Researcher: How does a small helical binder grip a site where exposed nonpolar side chains lie among charged groups, spread over strands and loops? The target is a DUF1579 domain-containing protein from the Terrabacteria group.

Target sequence: MDQPTAEEALRRLEPLVGEWSLEASGPDGLPWPGNARATIEWHDSGAHLIERSTVDMPESPGGDGGDTAPPSSGNAISIMGCDAANDTYVRLHSDERGICRVYQMSIDEREWKLWREGEPFPQRFTATISEDGNTITGHWVHKTPDGQWETDIREVFRRVT

Starting minibinder: MRKFESAEEEYEAYKEEAREYSRVNRRYLANGGEDEEDERELREAIEEFAEFAFYPALGAGPAAN

Predicted starting complex, target first:
Amino acid sequence: MDQPTAEEALRRLEPLVGEWSLEASGPDGLPWPGNARATIEWHDSGAHLIERSTVDMPESPGGDGGDTAPPSSGNAISIMGCDAANDTYVRLHSDERGICRVYQMSIDEREWKLWREGEPFPQRFTATISEDGNTITGHWVHKTPDGQWETDIREVFRRVT
Amino acid sequence: MRKFESAEEEYEAYKEEAREYSRVNRRYLANGGEDEEDERELREAIEEFAEFAFYPALGAGPAAN
Repeated sequence: MDQPTAEEALRRLEPLVGEWSLEASGPDGLPWPGNARATIEWHDSGAHLIERSTVDMPESPGGDGGDTAPPSSGNAISIMGCDAANDTYVRLHSDERGICRVYQMSIDEREWKLWREGEPFPQRFTATISEDGNTITGHWVHKTPDGQWETDIREVFRRVT
Repeated sequence: MRKFESAEEEYEAYKEEAREYSRVNRRYLANGGEDEEDERELREAIEEFAEFAFYPALGAGPAAN
């Protein structure tokens, strides 16, 4: 028994399923404004996860009555699946800016990792999943032009329900 | 939407806007939310940061090449 079946590989994704609120901060600990929410669910086929996310921006103070909410809601869709024959996982990310990026991924009950080596802005994400499965705490690093990996964003996912 | 010449430039602008929002918001609240100039500055900071709203929540990084 050398490789998982597709069903076994897909089951490893289960810790990500749910509704999540996301808090983010910069490397200096300063909270980023706004909050995100994400829903991660199995596609009806059972063959991959669909993530839908949005960002809630702070309300503007005061007003002239004609001013509206900020123009962007931050909508994005990601698809996560596996290539069981190669024991690998993939996350396809697409958002309203018109970008579409593919990340390599690994996942088990304790850790969730994403990485993309392509220029520009190579990135890596490392996170720990809490024992009760309700909190995912992680951070992103990116490769600077001089070849150093620097932490840029820290994130905490908290299961909503 | 702002245009950037590189991903690094976009990322630095993103960090700057988030920090500026935080600074302005703290001052607005510290002054009781009644100063009209603070109110205007906070409104502007929110509008400028909104162009980067995708970045921290999505982990996708800059759109520029």

Modeller: It has to cover the greasy surface without leaving polar groups buried and unpaired, using two helices and a tail loop. All structures and binding effects here are computed predictions, not laboratory measurements. Each variant makes replacements in the template, meaning the best binder so far.

Researcher: In the tail, Pro62 rests on target Phe121, its backbone hydrogen-bonded to target Arg101. What does glutamate in place of Pro62 do?

Modeller: Predicted affinity falls sharply, and no reliable pose emerges. Glutamate probably suits that aromatic neighbour poorly, and it lacks proline's rigidity.

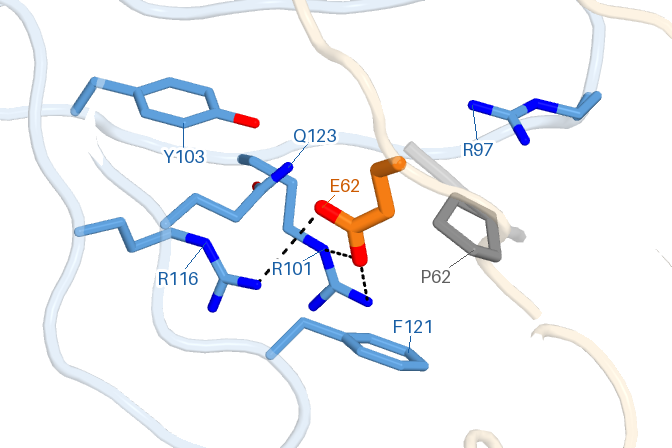
Glutamate in place of Pro62 near target Arg101 and Phe121, with the old side chain gray, the new orange and target residues blue. Dashes in these pictures mark polar contacts in a single prediction; the discussion ignores those that don't recur across predictions.

Researcher: And tyrosine in place of Asn25, a first-helix residue with no steady target contact?

Modeller: Predicted affinity is about level, so asparagine stays. Tyrosine finds no lasting partner in this pose either.

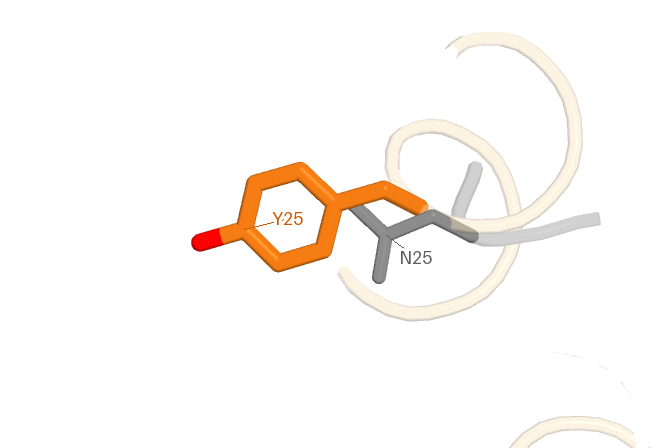
Tyrosine in place of Asn25, with no target residue close enough to draw.

Researcher: Take phenylalanine in place of Tyr21, which touches target Pro33, together with tyrosine in place of Glu47, which has no steady partner.

Modeller: Predicted affinity falls steeply, and the binder's placement becomes uncertain. Either the lost hydroxyl or the new ring on the second helix could be responsible.

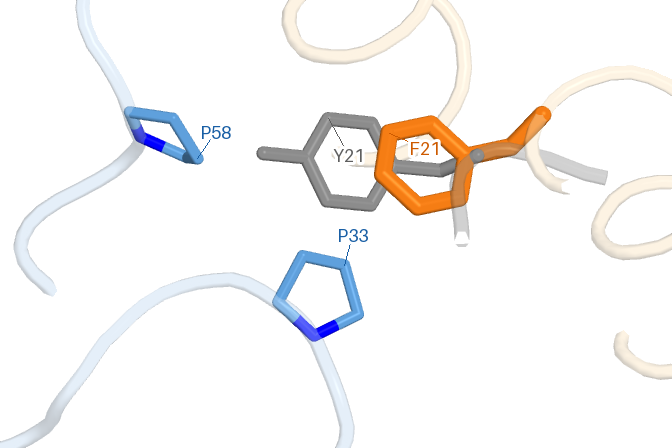
Phenylalanine in place of Tyr21, overlaid on the template's pose near target Pro33 and Pro58.

Researcher: Leu42, on the second helix, leans on target Pro61. What about valine in its place?

Modeller: Predicted affinity hardly moves, and leucine stays. Valine reaches the same proline, so the shorter side chain seems sufficient.

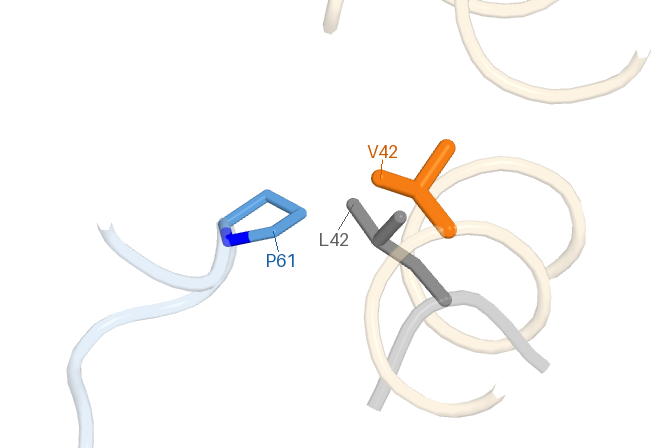
Valine in place of Leu42, beside target Pro61.

Researcher: The backbone of binder Gly61 hydrogen-bonds to target Arg97. How does serine in its place fare?

Modeller: Predicted affinity falls, with no dependable pose. The tail may need a backbone shape that glycine adopts more easily.

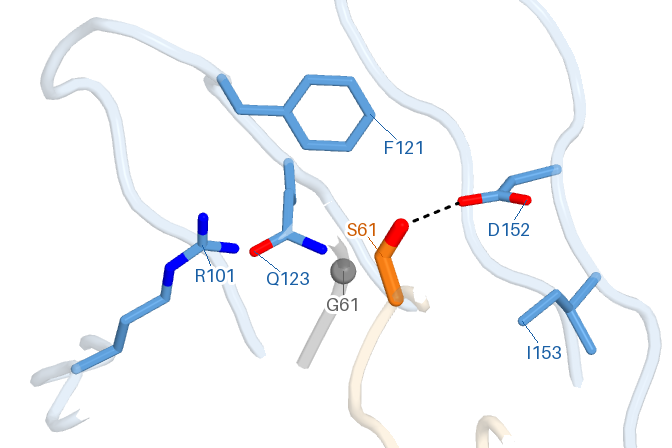
Serine in place of Gly61, near target Arg101, Phe121 and Gln123.

Researcher: Consider proline in place of Glu51, which lacks steady contacts, plus tyrosine in place of Pro56, which lies against target Trp32 and Ile153.

Modeller: Predicted affinity rises greatly, making this the template. Tyr56 keeps both partners, while Pro51 has none. The pose shifts: binder Glu10 forms a salt bridge with target Arg97, and binder Tyr11 and Tyr21 hydrogen-bond to target Asp152 and the Pro31 backbone, respectively. Binder Arg19 leaves target Asp28 and Leu30. Relocating a proline and adding a ring may reseat the second helix, but neither replacement can be credited alone.

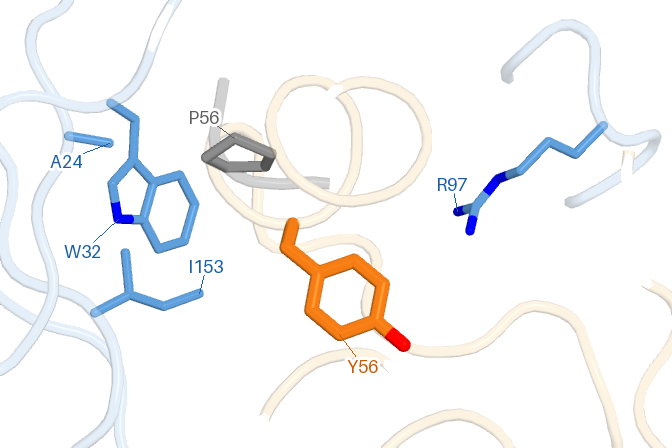
Tyrosine in place of Pro56, near target Trp32 and Ile153.

Researcher: Next door, what about isoleucine in place of Ala57, which touches target Trp32?

Modeller: There is little change in predicted affinity, so alanine remains. Isoleucine also reaches target Leu22, Ala24, Ala36 and Val55; the contacts do not explain why this brings no gain.

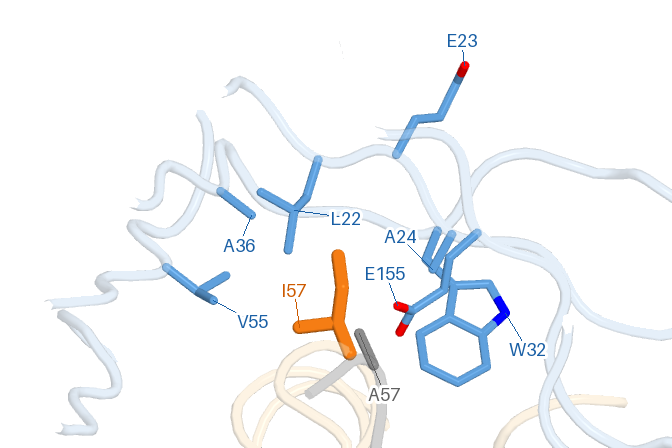
Isoleucine in place of Ala57, among target Leu22, Ala24, Trp32 and Val55.

Researcher: And proline in place of Ala63, a tail residue lying against target Arg97?

Modeller: Predicted affinity falls. Proline meets target Ile99 instead, and binder Gly61 gains a backbone hydrogen bond to target Arg101. Stiffening here may hold the tail less favorably.

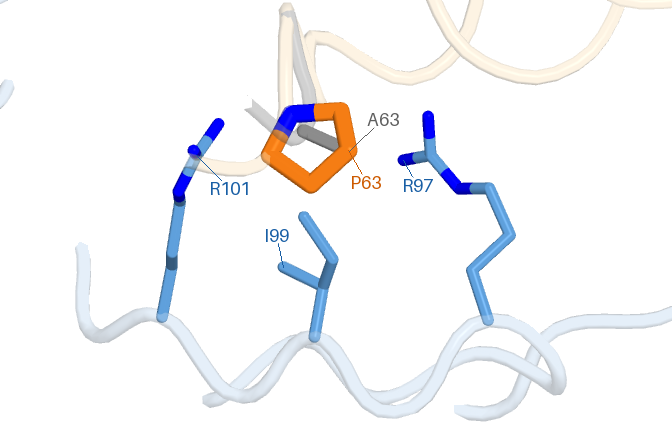
Proline in place of Ala63, near target Arg97, Ile99 and Arg101.

Researcher: Binder Pro62 still meets target Phe121 and Arg101. What happens with alanine in its place?

Modeller: Predicted affinity falls. The backbone hydrogen bond survives, but the Phe121 contact disappears, as does binder Glu10's salt bridge. Proline's ring probably supplies both fit and shape.

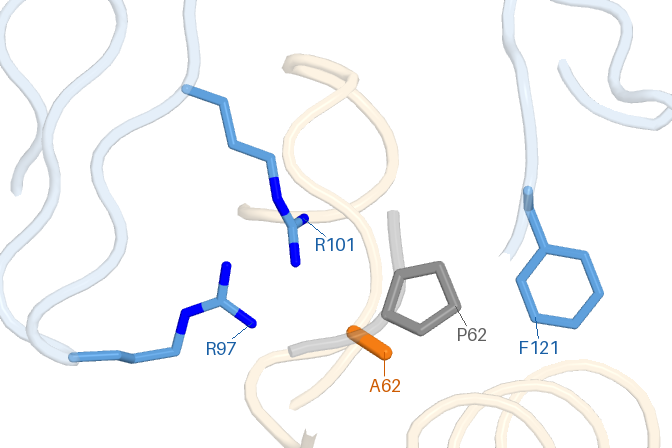
Alanine in place of Pro62, near target Arg97, Arg101 and Phe121.

Researcher: What of arginine in place of Tyr55, which lies along target Asp95, Glu96 and Arg97 and hydrogen-bonds to that glutamate?

Modeller: Predicted affinity falls heavily, leaving no trustworthy pose. Despite the nearby acids, a positive charge apparently cannot substitute for the ring, and target Arg97 might repel it.

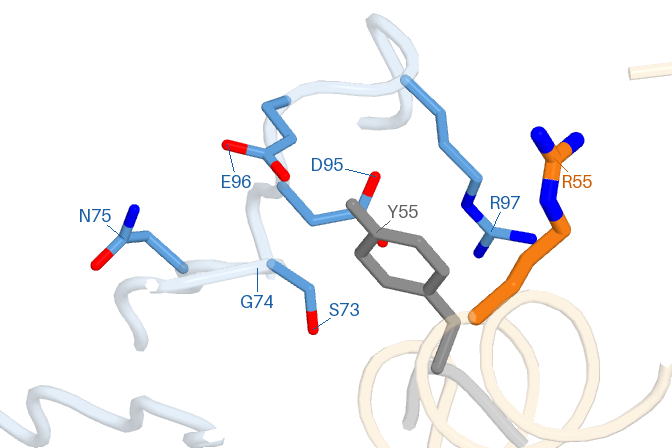
Arginine in place of Tyr55, overlaid on the template's pose near target Asp95, Glu96 and Arg97.

Researcher: On the first helix, Tyr14 contacts target Trp32 and hydrogen-bonds to target Asp152's backbone. And with arginine in its place?

Modeller: Predicted affinity falls. Arginine finds no steady partner, and binder Tyr11, Tyr21 and Ser22 lose hydrogen bonds, although some packing appears elsewhere. The ring likely helps position this helix.

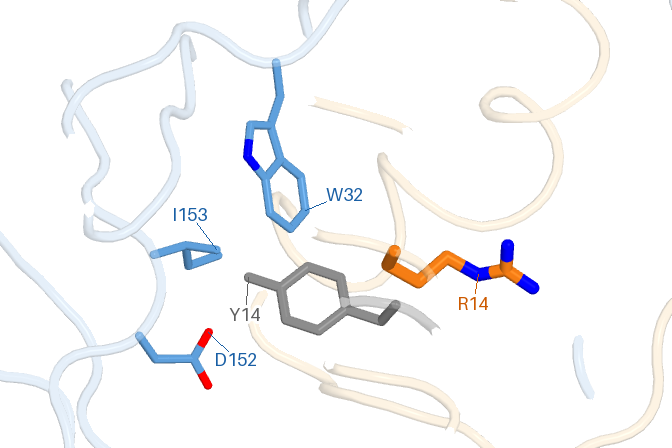
Arginine in place of Tyr14, near target Trp32, Asp152 and Ile153.

Researcher: How about isoleucine in place of Phe54, which sits on target Val55 and Gly74?

Modeller: Predicted affinity rises, and this becomes the template. Isoleucine keeps those contacts and adds target Met57 and Ser73. A branched aliphatic group seems to fit these strands better than a flat ring.

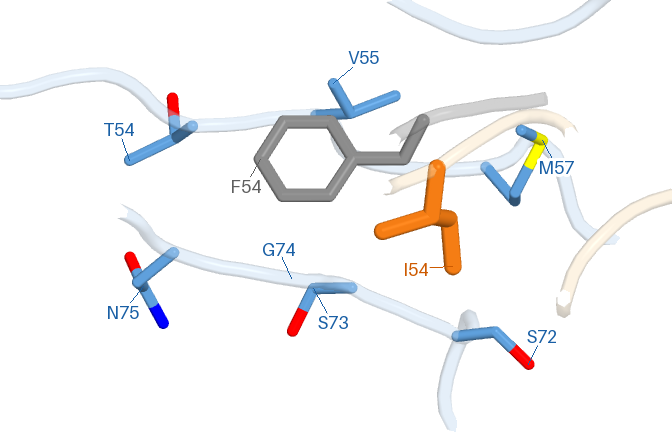
Isoleucine in place of Phe54, near target Val55, Met57, Ser73 and Gly74.

Researcher: Then valine in place of Ile54, on that same patch?

Modeller: Predicted affinity holds roughly steady, and isoleucine stays. Valine has the same partners, suggesting that branching matters more than the extra carbon.

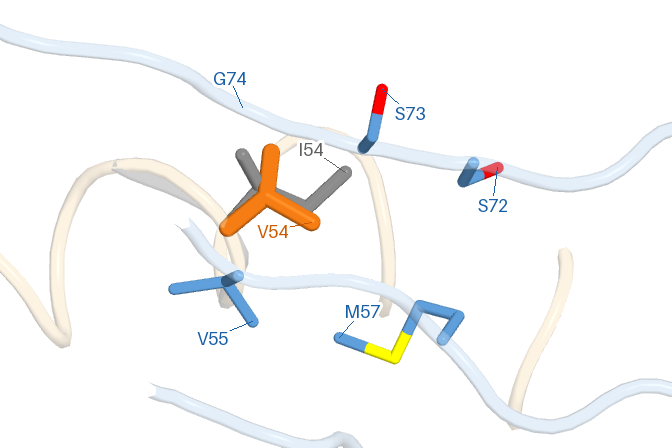
Valine in place of Ile54, near target Val55, Met57, Ser73 and Gly74.

Researcher: Binder Phe49 presses against target Trp32 and Pro33. What does tryptophan in its place do?

Modeller: Predicted affinity falls sharply. Tryptophan keeps only Pro33, and the pose shifts, breaking binder Glu10's salt bridge and the hydrogen bonds of binder Tyr11 and Tyr21. The larger ring probably levers the binder out of position.

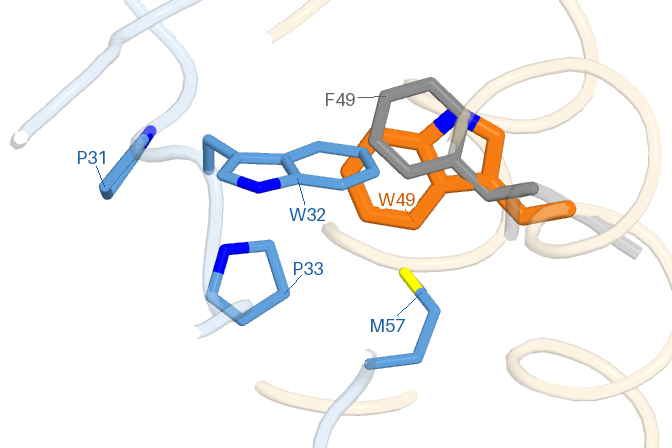
Tryptophan in place of Phe49, near target Trp32 and Pro33.

Researcher: Binder Asn25 now touches target Leu30. What does tyrosine in its place do on this template?

Modeller: Predicted affinity rises, so tyrosine is carried forward. It also contacts Leu30, presumably offering more nonpolar surface. The replacement made little difference earlier, probably because that leucine was out of reach.

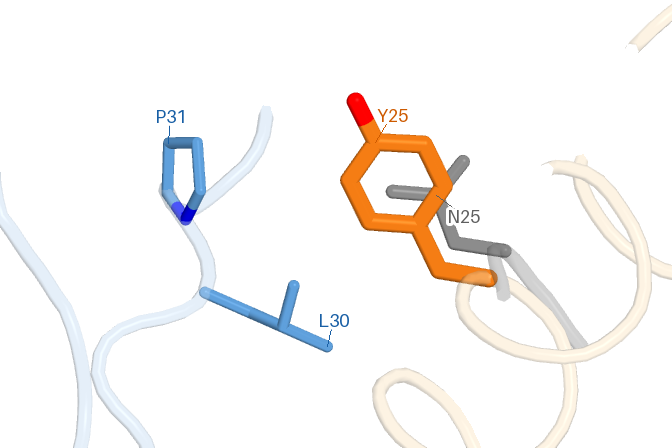
Tyrosine in place of Asn25, near target Leu30 and Pro31.

Researcher: Suppose arginine in place of Tyr14, which contacts target Trp32, comes with phenylalanine in place of Arg43, which only grazes target Ser60 and Pro61.

Modeller: Predicted affinity falls a long way, without a settled pose. Arginine at position 14 was already unfavorable alone; the phenylalanine's share is unknown.

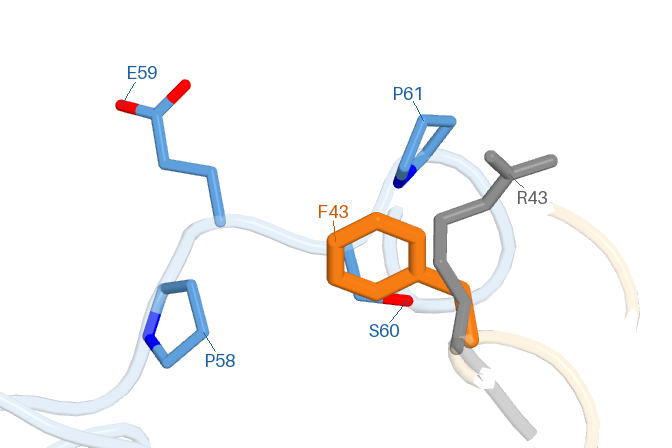
Phenylalanine in place of Arg43, overlaid on the template's pose near target Ser60 and Pro61.

Researcher: What about tyrosine in place of Gly61 with tryptophan in place of Pro62? The old backbones hydrogen-bond to target Arg97 and Arg101, and the proline touches target Phe121.

Modeller: Predicted affinity falls. Those contacts persist, and Tyr61 adds target Gln123, Trp140, Asp152 and Ile153. However, binder Glu10 loses its salt bridge and binder Gly59 its hydrogen bond to Gln123. Together, the bulky rings may disrupt more than they contribute.

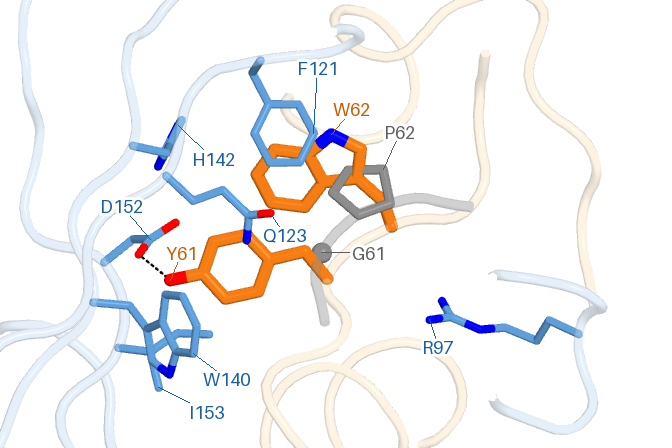
Tyrosine and tryptophan in place of Gly61 and Pro62, near target Phe121, Gln123, Trp140 and Asp152.

Researcher: And glutamate in place of Ala18, which has no persistent target contact?

Modeller: Predicted affinity is essentially unchanged, so alanine stays. Glutamate touches target Trp32 but approaches the like charge of target Asp28, effects that may cancel.

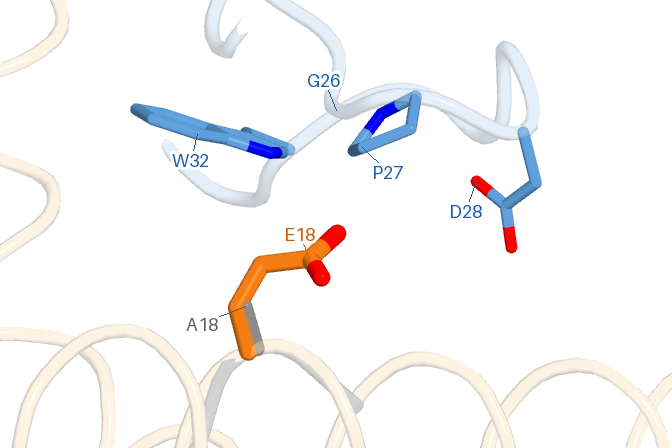
Glutamate in place of Ala18, near target Asp28 and Trp32.

Researcher: Which design comes out best overall?

Modeller: The one carrying Tyr25, Pro51, Ile54 and Tyr56. Its predicted affinity is far above the starting design's, and its interface is modelled with confidence.

Final sequence: MRKFESAEEEYEAYKEEAREYSRVYRRYLANGGEDEEDERELREAIEEFAPFAIYYALGAGPAAN

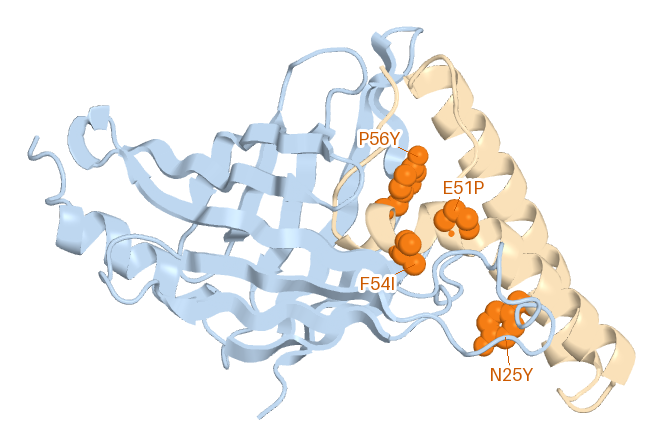
The whole final complex, with the target pale blue, the binder pale orange and side chains that differ from the start as orange spheres.

Researcher: What does this target want from a binder?

Modeller: The predictions favor aromatic residues around target Trp32 and Pro33, supplied by binder Tyr14, Tyr21, Phe49 and Tyr56, the last assessed only alongside Pro51. They favor a branched aliphatic residue at binder position 54, tyrosine at 55 against target Asp95 to Arg97, and tyrosine at 25 once target Leu30 is within reach. In the tail, they prefer Gly61 and Pro62, whose backbones meet the target's arginines.

They disfavor arginine at binder positions 14 and 55, tryptophan at 49, proline at 63, and glutamate or paired bulky rings in the tail. Extra contacts alone do not ensure higher predicted affinity, and several poorer variants lose the links from binder Glu10 and Tyr11 to target Arg97 and Asp152, so these appear worth preserving.